# Swaps in a minibinder against a YafQ family toxin

The target is a type II toxin-antitoxin system YafQ family toxin from Lactobacillaceae.

Target sequence: MRYQVKISKGFWESAKKLKQKYTNEEFSDIIEEIRESIILLANDGRLPEEYQDHILRRSPYLNHHEYHLYDDDVLVIYVRNENHLYLRFVEVTDHATLNKNSN

Starting binder sequence: NAAAEDERDAAFARRLLERVRRAAEEDPALRAEFERVLRFLQENRISRPGLYFFGNGPLFIDRDLNILLFENDPDSDDSTLVAVIRAQ

All complexes here are modelled, and all binding outcomes are predictions drawn from them, not measurements.

## N66V/D78K

The predicted affinity class for N66V/D78K is severely compromised relative to the starting binder, which remains the running best. On binder strand 3, V66 rests against target R35 just as N66 does. On strand 4, D78 forms a salt bridge with target R88, whereas K78 puts a positive charge beside that arginine. Repulsion is the likelier cause, though the swaps are not tested separately.

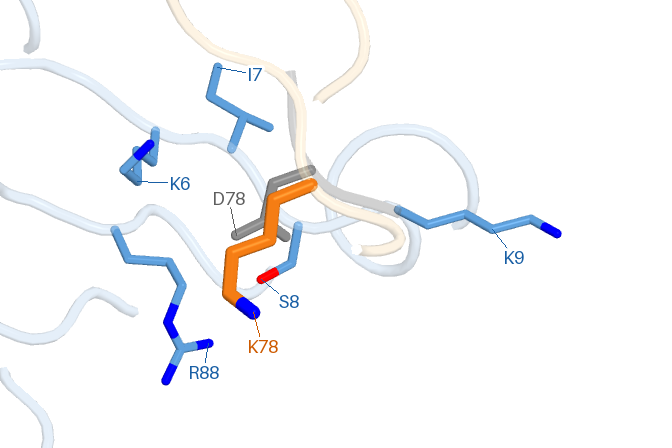
D78K near target K6, K9 and R88, with the old side chain gray, the new one orange and target residues blue. Each close-up shows one of several predicted models, with close polar atoms joined by dashes; the description keeps to bonds found in a majority of the models.

## F70Y/D78N

With F70Y/D78N in place, predicted binding is far weaker than for the running best. The mutant has no reliable placement on the target, so only the old contacts offer clues. F70, on binder strand 3, lies against target I7 and W12, where an added hydroxyl may be hard to accommodate. N78 lacks the charge that pairs with target R88. Neither swap is kept.

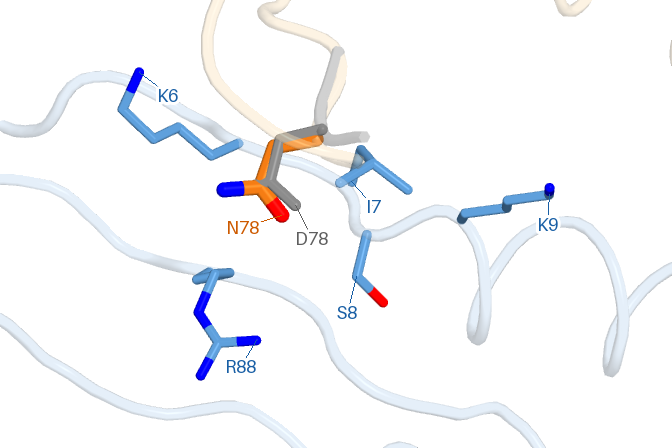
D78N near target K6, K9 and R88.

## P58M/I61W

The binder is changed by P58M/I61W, and what follows for predicted binding is impairment. Both swaps are on strand 2. M58 meets target W12 as the proline does, and W61, like I61, only grazes target I31. Binder F60 gains contact with target R35, but binder S79 loses its hydrogen bond to W12. The larger side chains may disturb the fit around that tryptophan, and the pair is dropped.

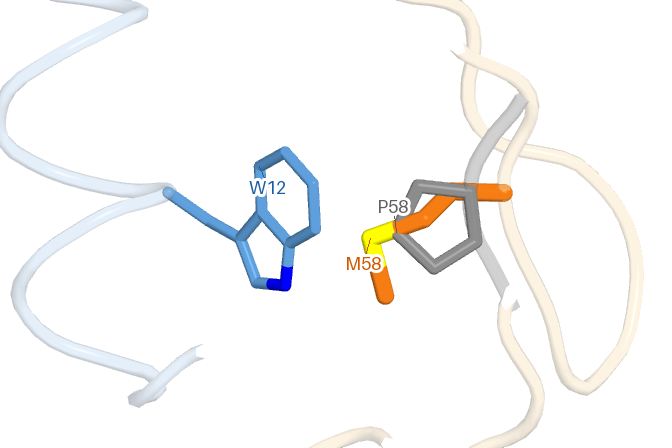
P58M beside target W12.

## D62N/F70D

Binding-wise, the D62N/F70D mutant is predicted to be badly impaired, and its position on the target is uncertain. N62, on binder strand 2, gives up the charge behind a salt bridge to target R35, although it also removes a like charge near target E32. D70 puts a carboxylate where a ring covers target I7 and W12. Burying a charge against nonpolar groups is generally costly, which could explain the loss. The running best stands.

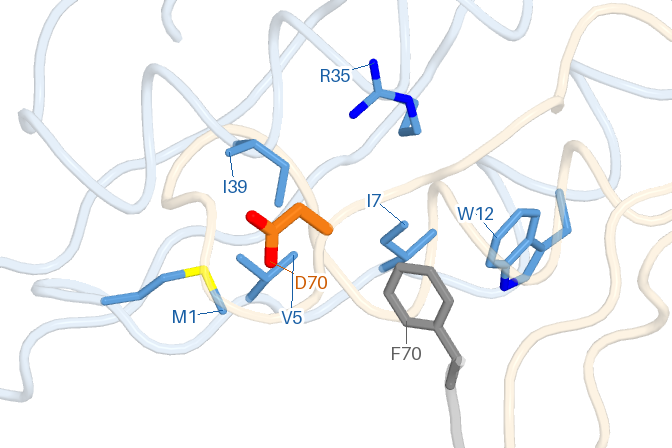
F70D, laid onto the earlier design's pose, with target I7, W12 and R35.

## D77R/L81Y

Assuming the binder acquires D77R/L81Y, the complex is expected to be far less stable. No dependable binding geometry emerges. In the running best, loop residue D77 sits against target K9 and shares a backbone hydrogen bond with it, so an arginine would bring positive charges together. L81, on strand 4, contacts target M1 and V5 and pairs with the V5 backbone. Tyrosine may fit poorly there. Both swaps are discarded.

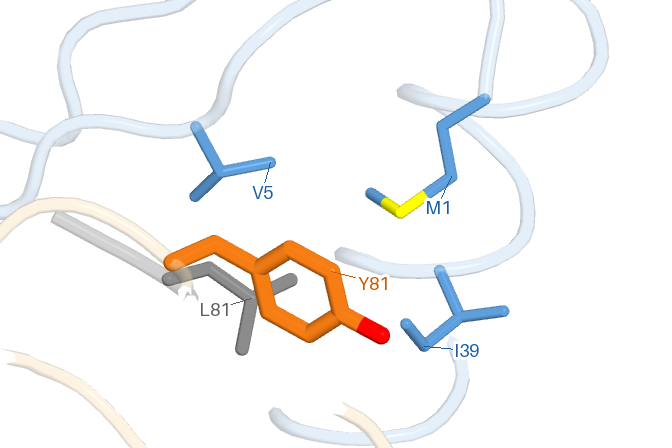
L81Y near target M1, V5 and I39.

## P49A/F60W

The predicted affinity class for P49A/F60W is improved, and this mutant becomes the running best. F60, on binder strand 2, contacts target W12, I31 and I34. W60 keeps these and extends to R35 and I38, suggesting that this largely hydrophobic helical surface has room for a bigger ring. In the loop, P49 only brushes target S28, and A49 makes no lasting contact. The contacts point to the tryptophan, but a contribution from alanine cannot be excluded.

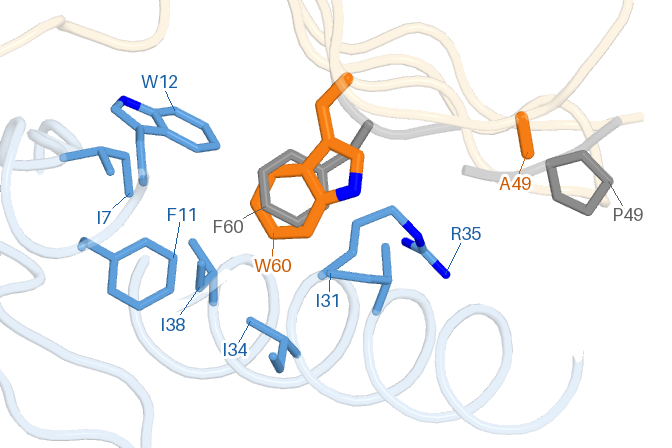
F60W and P49A with target W12, I31, I34, R35 and I38.

## P58V/L68S

With P58V/L68S in place, predicted binding is stronger than for the running best, and both swaps are carried forward. V58 preserves the contact with target W12. On binder strand 3, L68 merely leans on target R35, while the S68 hydroxyl hydrogen-bonds to it. Binder W60 also gains contact with target F11 and a hydrogen bond to the I31 backbone. The pair may let the tryptophan settle more snugly, though each swap's share is unknown.

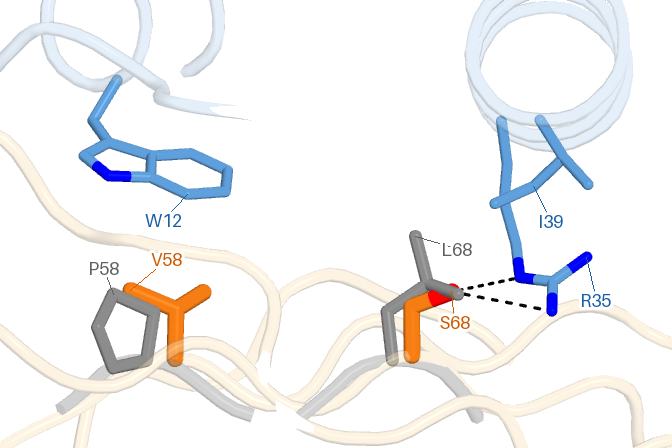
L68S and P58V with target W12, R35 and I39.

## D62I/I85M

The binder is changed by D62I/I85M. What follows for predicted binding is severe impairment, with no trustworthy docking arrangement. Isoleucine at 62 would place a nonpolar group between target E32 and R35, unable to form the aspartate's salt bridge. I85, on binder strand 4, has no regular target contact, so any effect of methionine would probably be indirect. The running best is unchanged.

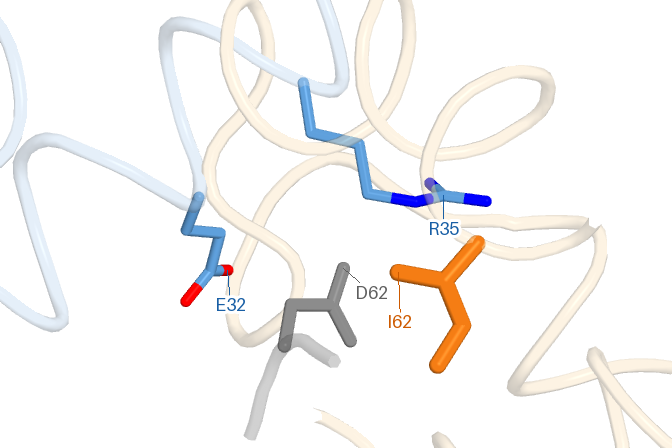
D62I, laid onto the earlier design's pose, with target E32 and R35.

## E7A/E71L

Binding-wise, the E7A/E71L mutant is predicted to be essentially unchanged, and it is not adopted. Neither binder position, in helix 1 and strand 3 respectively, engages the target before or after. Other contacts shift: binder R63 and I67 gain backbone hydrogen bonds to target E32 and R35, and binder D64 no longer sits close to E32. Binder L51 loses target W12, and D62 loses its salt bridge to R35. That bridge therefore seems dispensable, at least when other contacts form.

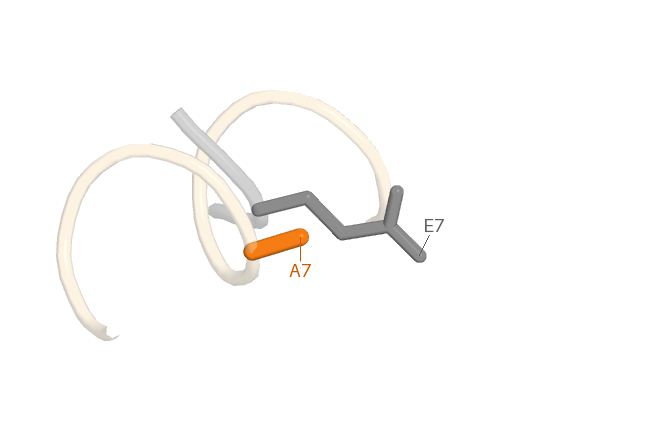
E7A, with no target residue close enough to be drawn.

## D73E/V84Y

Assuming the binder acquires D73E/V84Y, the modelled complex is much less stable, so the running best stays. E73 retains the loop's salt bridge to target K6. On strand 4, V84 skims target M1, R35 and I39, while Y84 presses on I39. Meanwhile binder W60 loses its hydrogen bond to target I31, and binder R63 and D78 lose their packing on target S28 and R88. The bulky tyrosine may nudge the binder out of position.

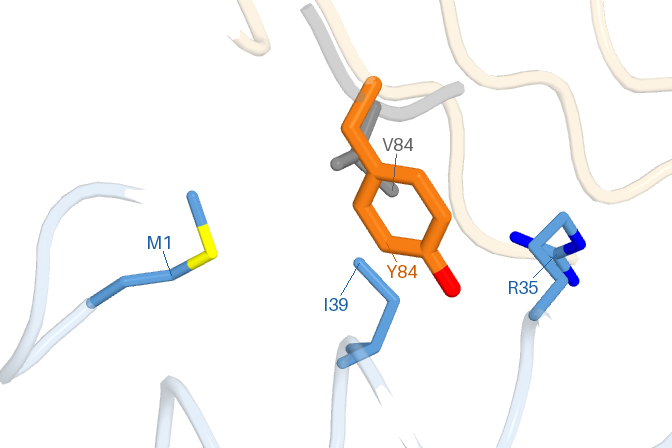
V84Y with target M1, R35 and I39.

## R45N/I46V

The predicted affinity class for R45N/I46V is essentially unaltered. These binder loop positions make no sustained contact with the target in either form, which probably explains why removing a charge and shortening a side chain matter so little. The swaps are not carried forward.

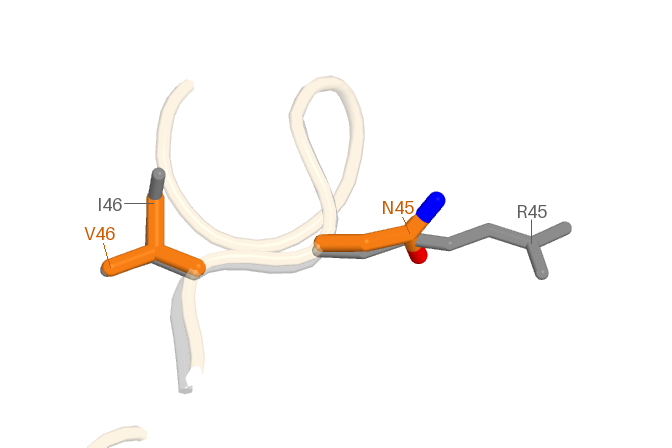
R45N and I46V, with no target residue close enough to be drawn.

## R63A/S79A

With R63A/S79A in place, predicted binding is far weaker than for the running best. Binder loop residue R63 forms salt bridges with target E25, D29 and E32 and rests on S28, whereas A63 hardly reaches E32. On strand 4, A79 keeps the backbone hydrogen bond to target I7 but has no hydroxyl for W12. Binder W60 also loses its bond to target I31. Either swap could be costly, and neither is kept.

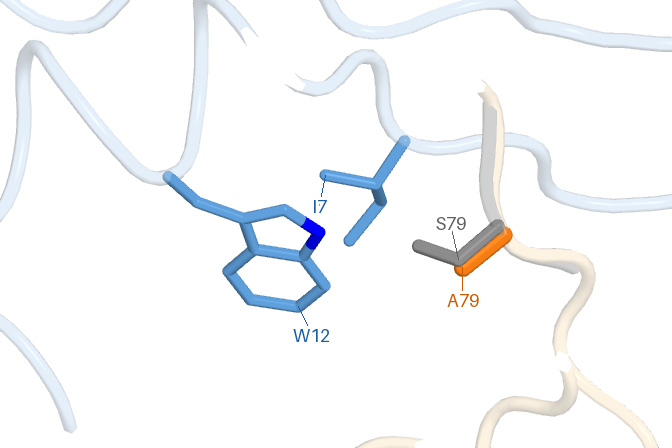
S79A with target I7 and W12.

## I67T/S79D

The binder is changed by I67T/S79D, and the predicted result is heavy impairment. The mutant cannot be positioned on the target with confidence. I67, on binder strand 3, has only a glancing contact with target R35, though threonine could affect the binder's own packing. D79 brings a larger, charged group up to target I7 and W12. Together with the alanine mutant, this hints that a small, neutral hydroxyl suits the site. The pair is set aside.

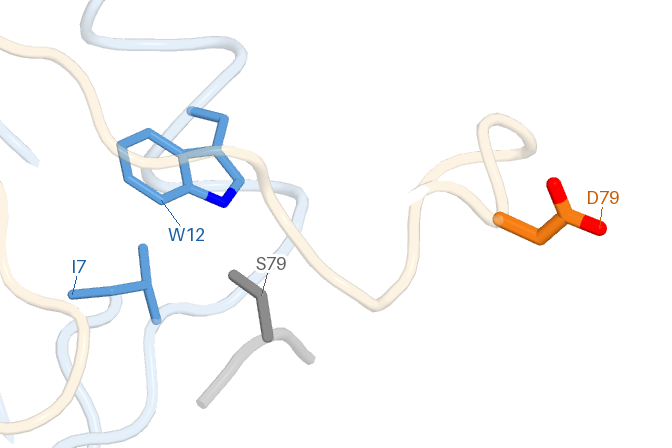
S79D, laid onto the earlier design's pose, with target I7 and W12.

## A49P/S68A

Binding-wise, the A49P/S68A mutant is predicted to be impaired, and the running best holds. The restored binder proline only brushes target S28 and I31. A68 cannot make the serine's hydrogen bond to target R35, and binder D62 loses its salt bridge to the same arginine. Binder I67 gains a backbone bond to R35, apparently without compensating. Smallness alone may not suffice at 68, although the proline could also be responsible.

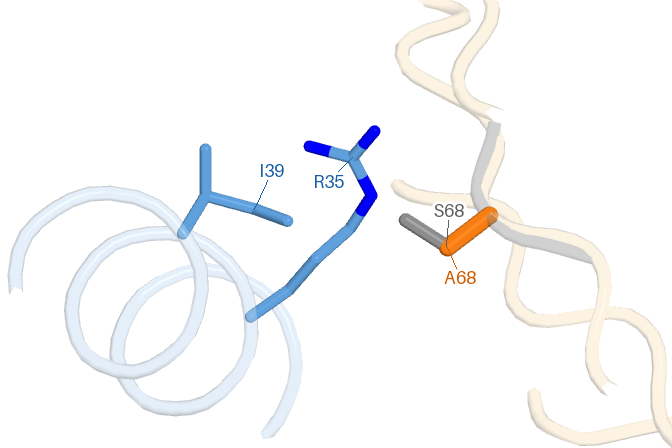
S68A with target R35 and I39.

## D78K/L81V

Assuming the binder acquires D78K/L81V, the complex is expected to be much less stable, and no convincing arrangement is found. K78 again replaces an acid facing target R88 with a base. V81 is shorter than leucine and may cover target M1 and V5 less well. Every mutant lacking D78 fares far worse, which suggests the charge matters, but each carries another swap. These swaps are dropped.

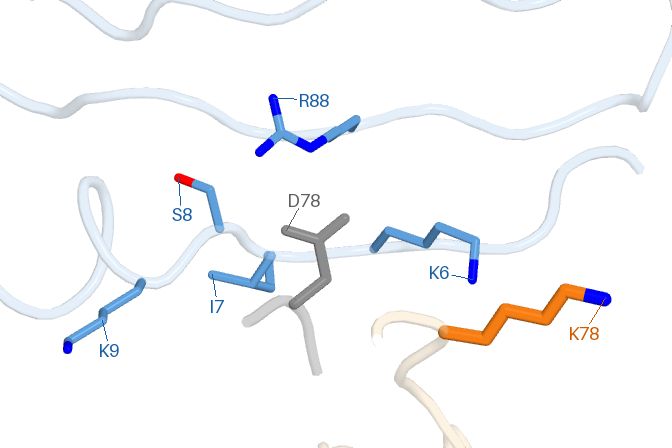
D78K, laid onto the earlier design's pose, with target K6, K9 and R88.

## E71L/V82I

The predicted affinity class for E71L/V82I is about the same, so the running best is retained. Neither position, on binder strands 3 and 4, contacts the target consistently. As in the earlier E71L mutant, binder L51 loses contact with target W12 at no evident cost, suggesting that this contact is secondary.

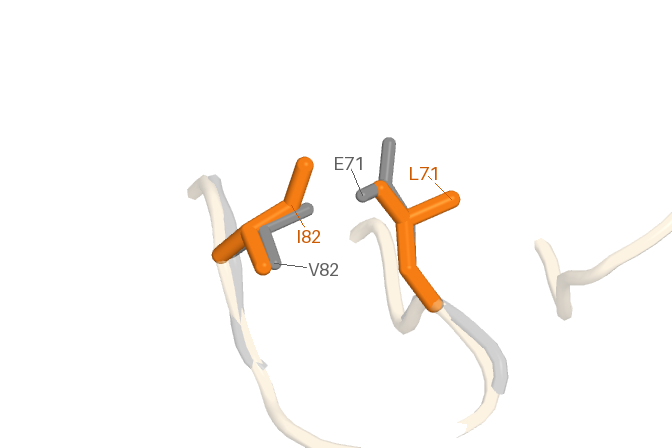
E71L and V82I, with no target residue close enough to be drawn.

## L51Y/D73Q

With L51Y/D73Q in place, predicted binding is far weaker than for the running best, and neither swap is adopted. On binder strand 1, Y51 reaches beyond target W12 to F27 and I31, but neutral Q73 loses the salt bridge to target K6. Binder F53 leaves target K16, W60 loses its hydrogen bond to target I31, and R63 trades packing on target S28 for closer contact with E32. Crowding by tyrosine, the missing charge, or both may outweigh the added contacts.

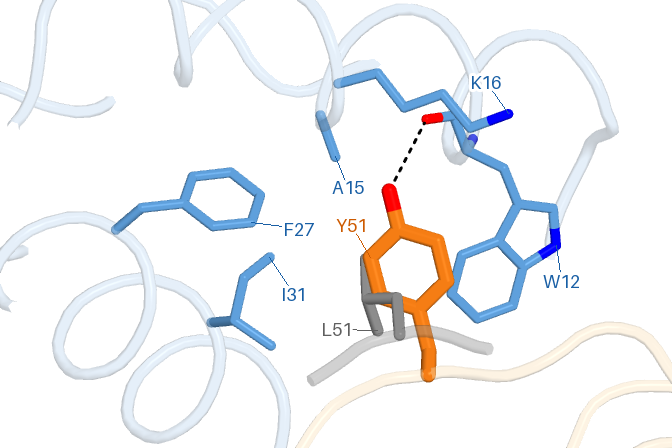
L51Y with target W12, K16, F27 and I31.

## The overall best and what the target wants

The overall best carries P49A/P58V/F60W/L68S. It is predicted to bind far better than the starting binder, with a confidently modelled interface.

Final binder sequence: NAAAEDERDAAFARRLLERVRRAAEEDPALRAEFERVLRFLQENRISRAGLYFFGNGVLWIDRDLNISLFENDPDSDDSTLVAVIRAQ

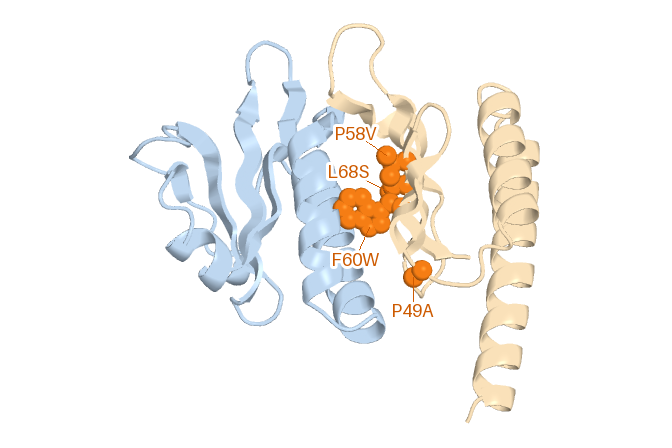
The final complex, with the target pale blue, the binder pale orange and side chains that differ from the start as orange spheres.

The predictions favor a hydrophobic center on the binder's sheet. Tryptophan at 60 spans target F11, W12, I31, I34, R35 and I38 and hydrogen-bonds to the I31 backbone. Binder F53, V58 and F70 surround target W12. Alongside, binder D77, S79 and L81 pair with the target backbone at K9, I7 and V5, with serine also bonding to W12 and leucine covering M1 and V5.

Around this center, the predictions favor complementary polar groups: binder R63 for target E25, D29 and E32, aspartates at 73 and 78 for target K6 and R88, and D62 and S68 for target R35. Binder positions 7, 45, 46, 71 and 82 tolerate the swaps tried.

The predictions disfavor positive charges facing target K9 or R88, polar replacements for binder F70, loss of the hydroxyls at 68 and 79, and bulky aromatics at 51, 61, 81 or 84. Because every mutant combines swaps, these preferences for single positions remain inferences.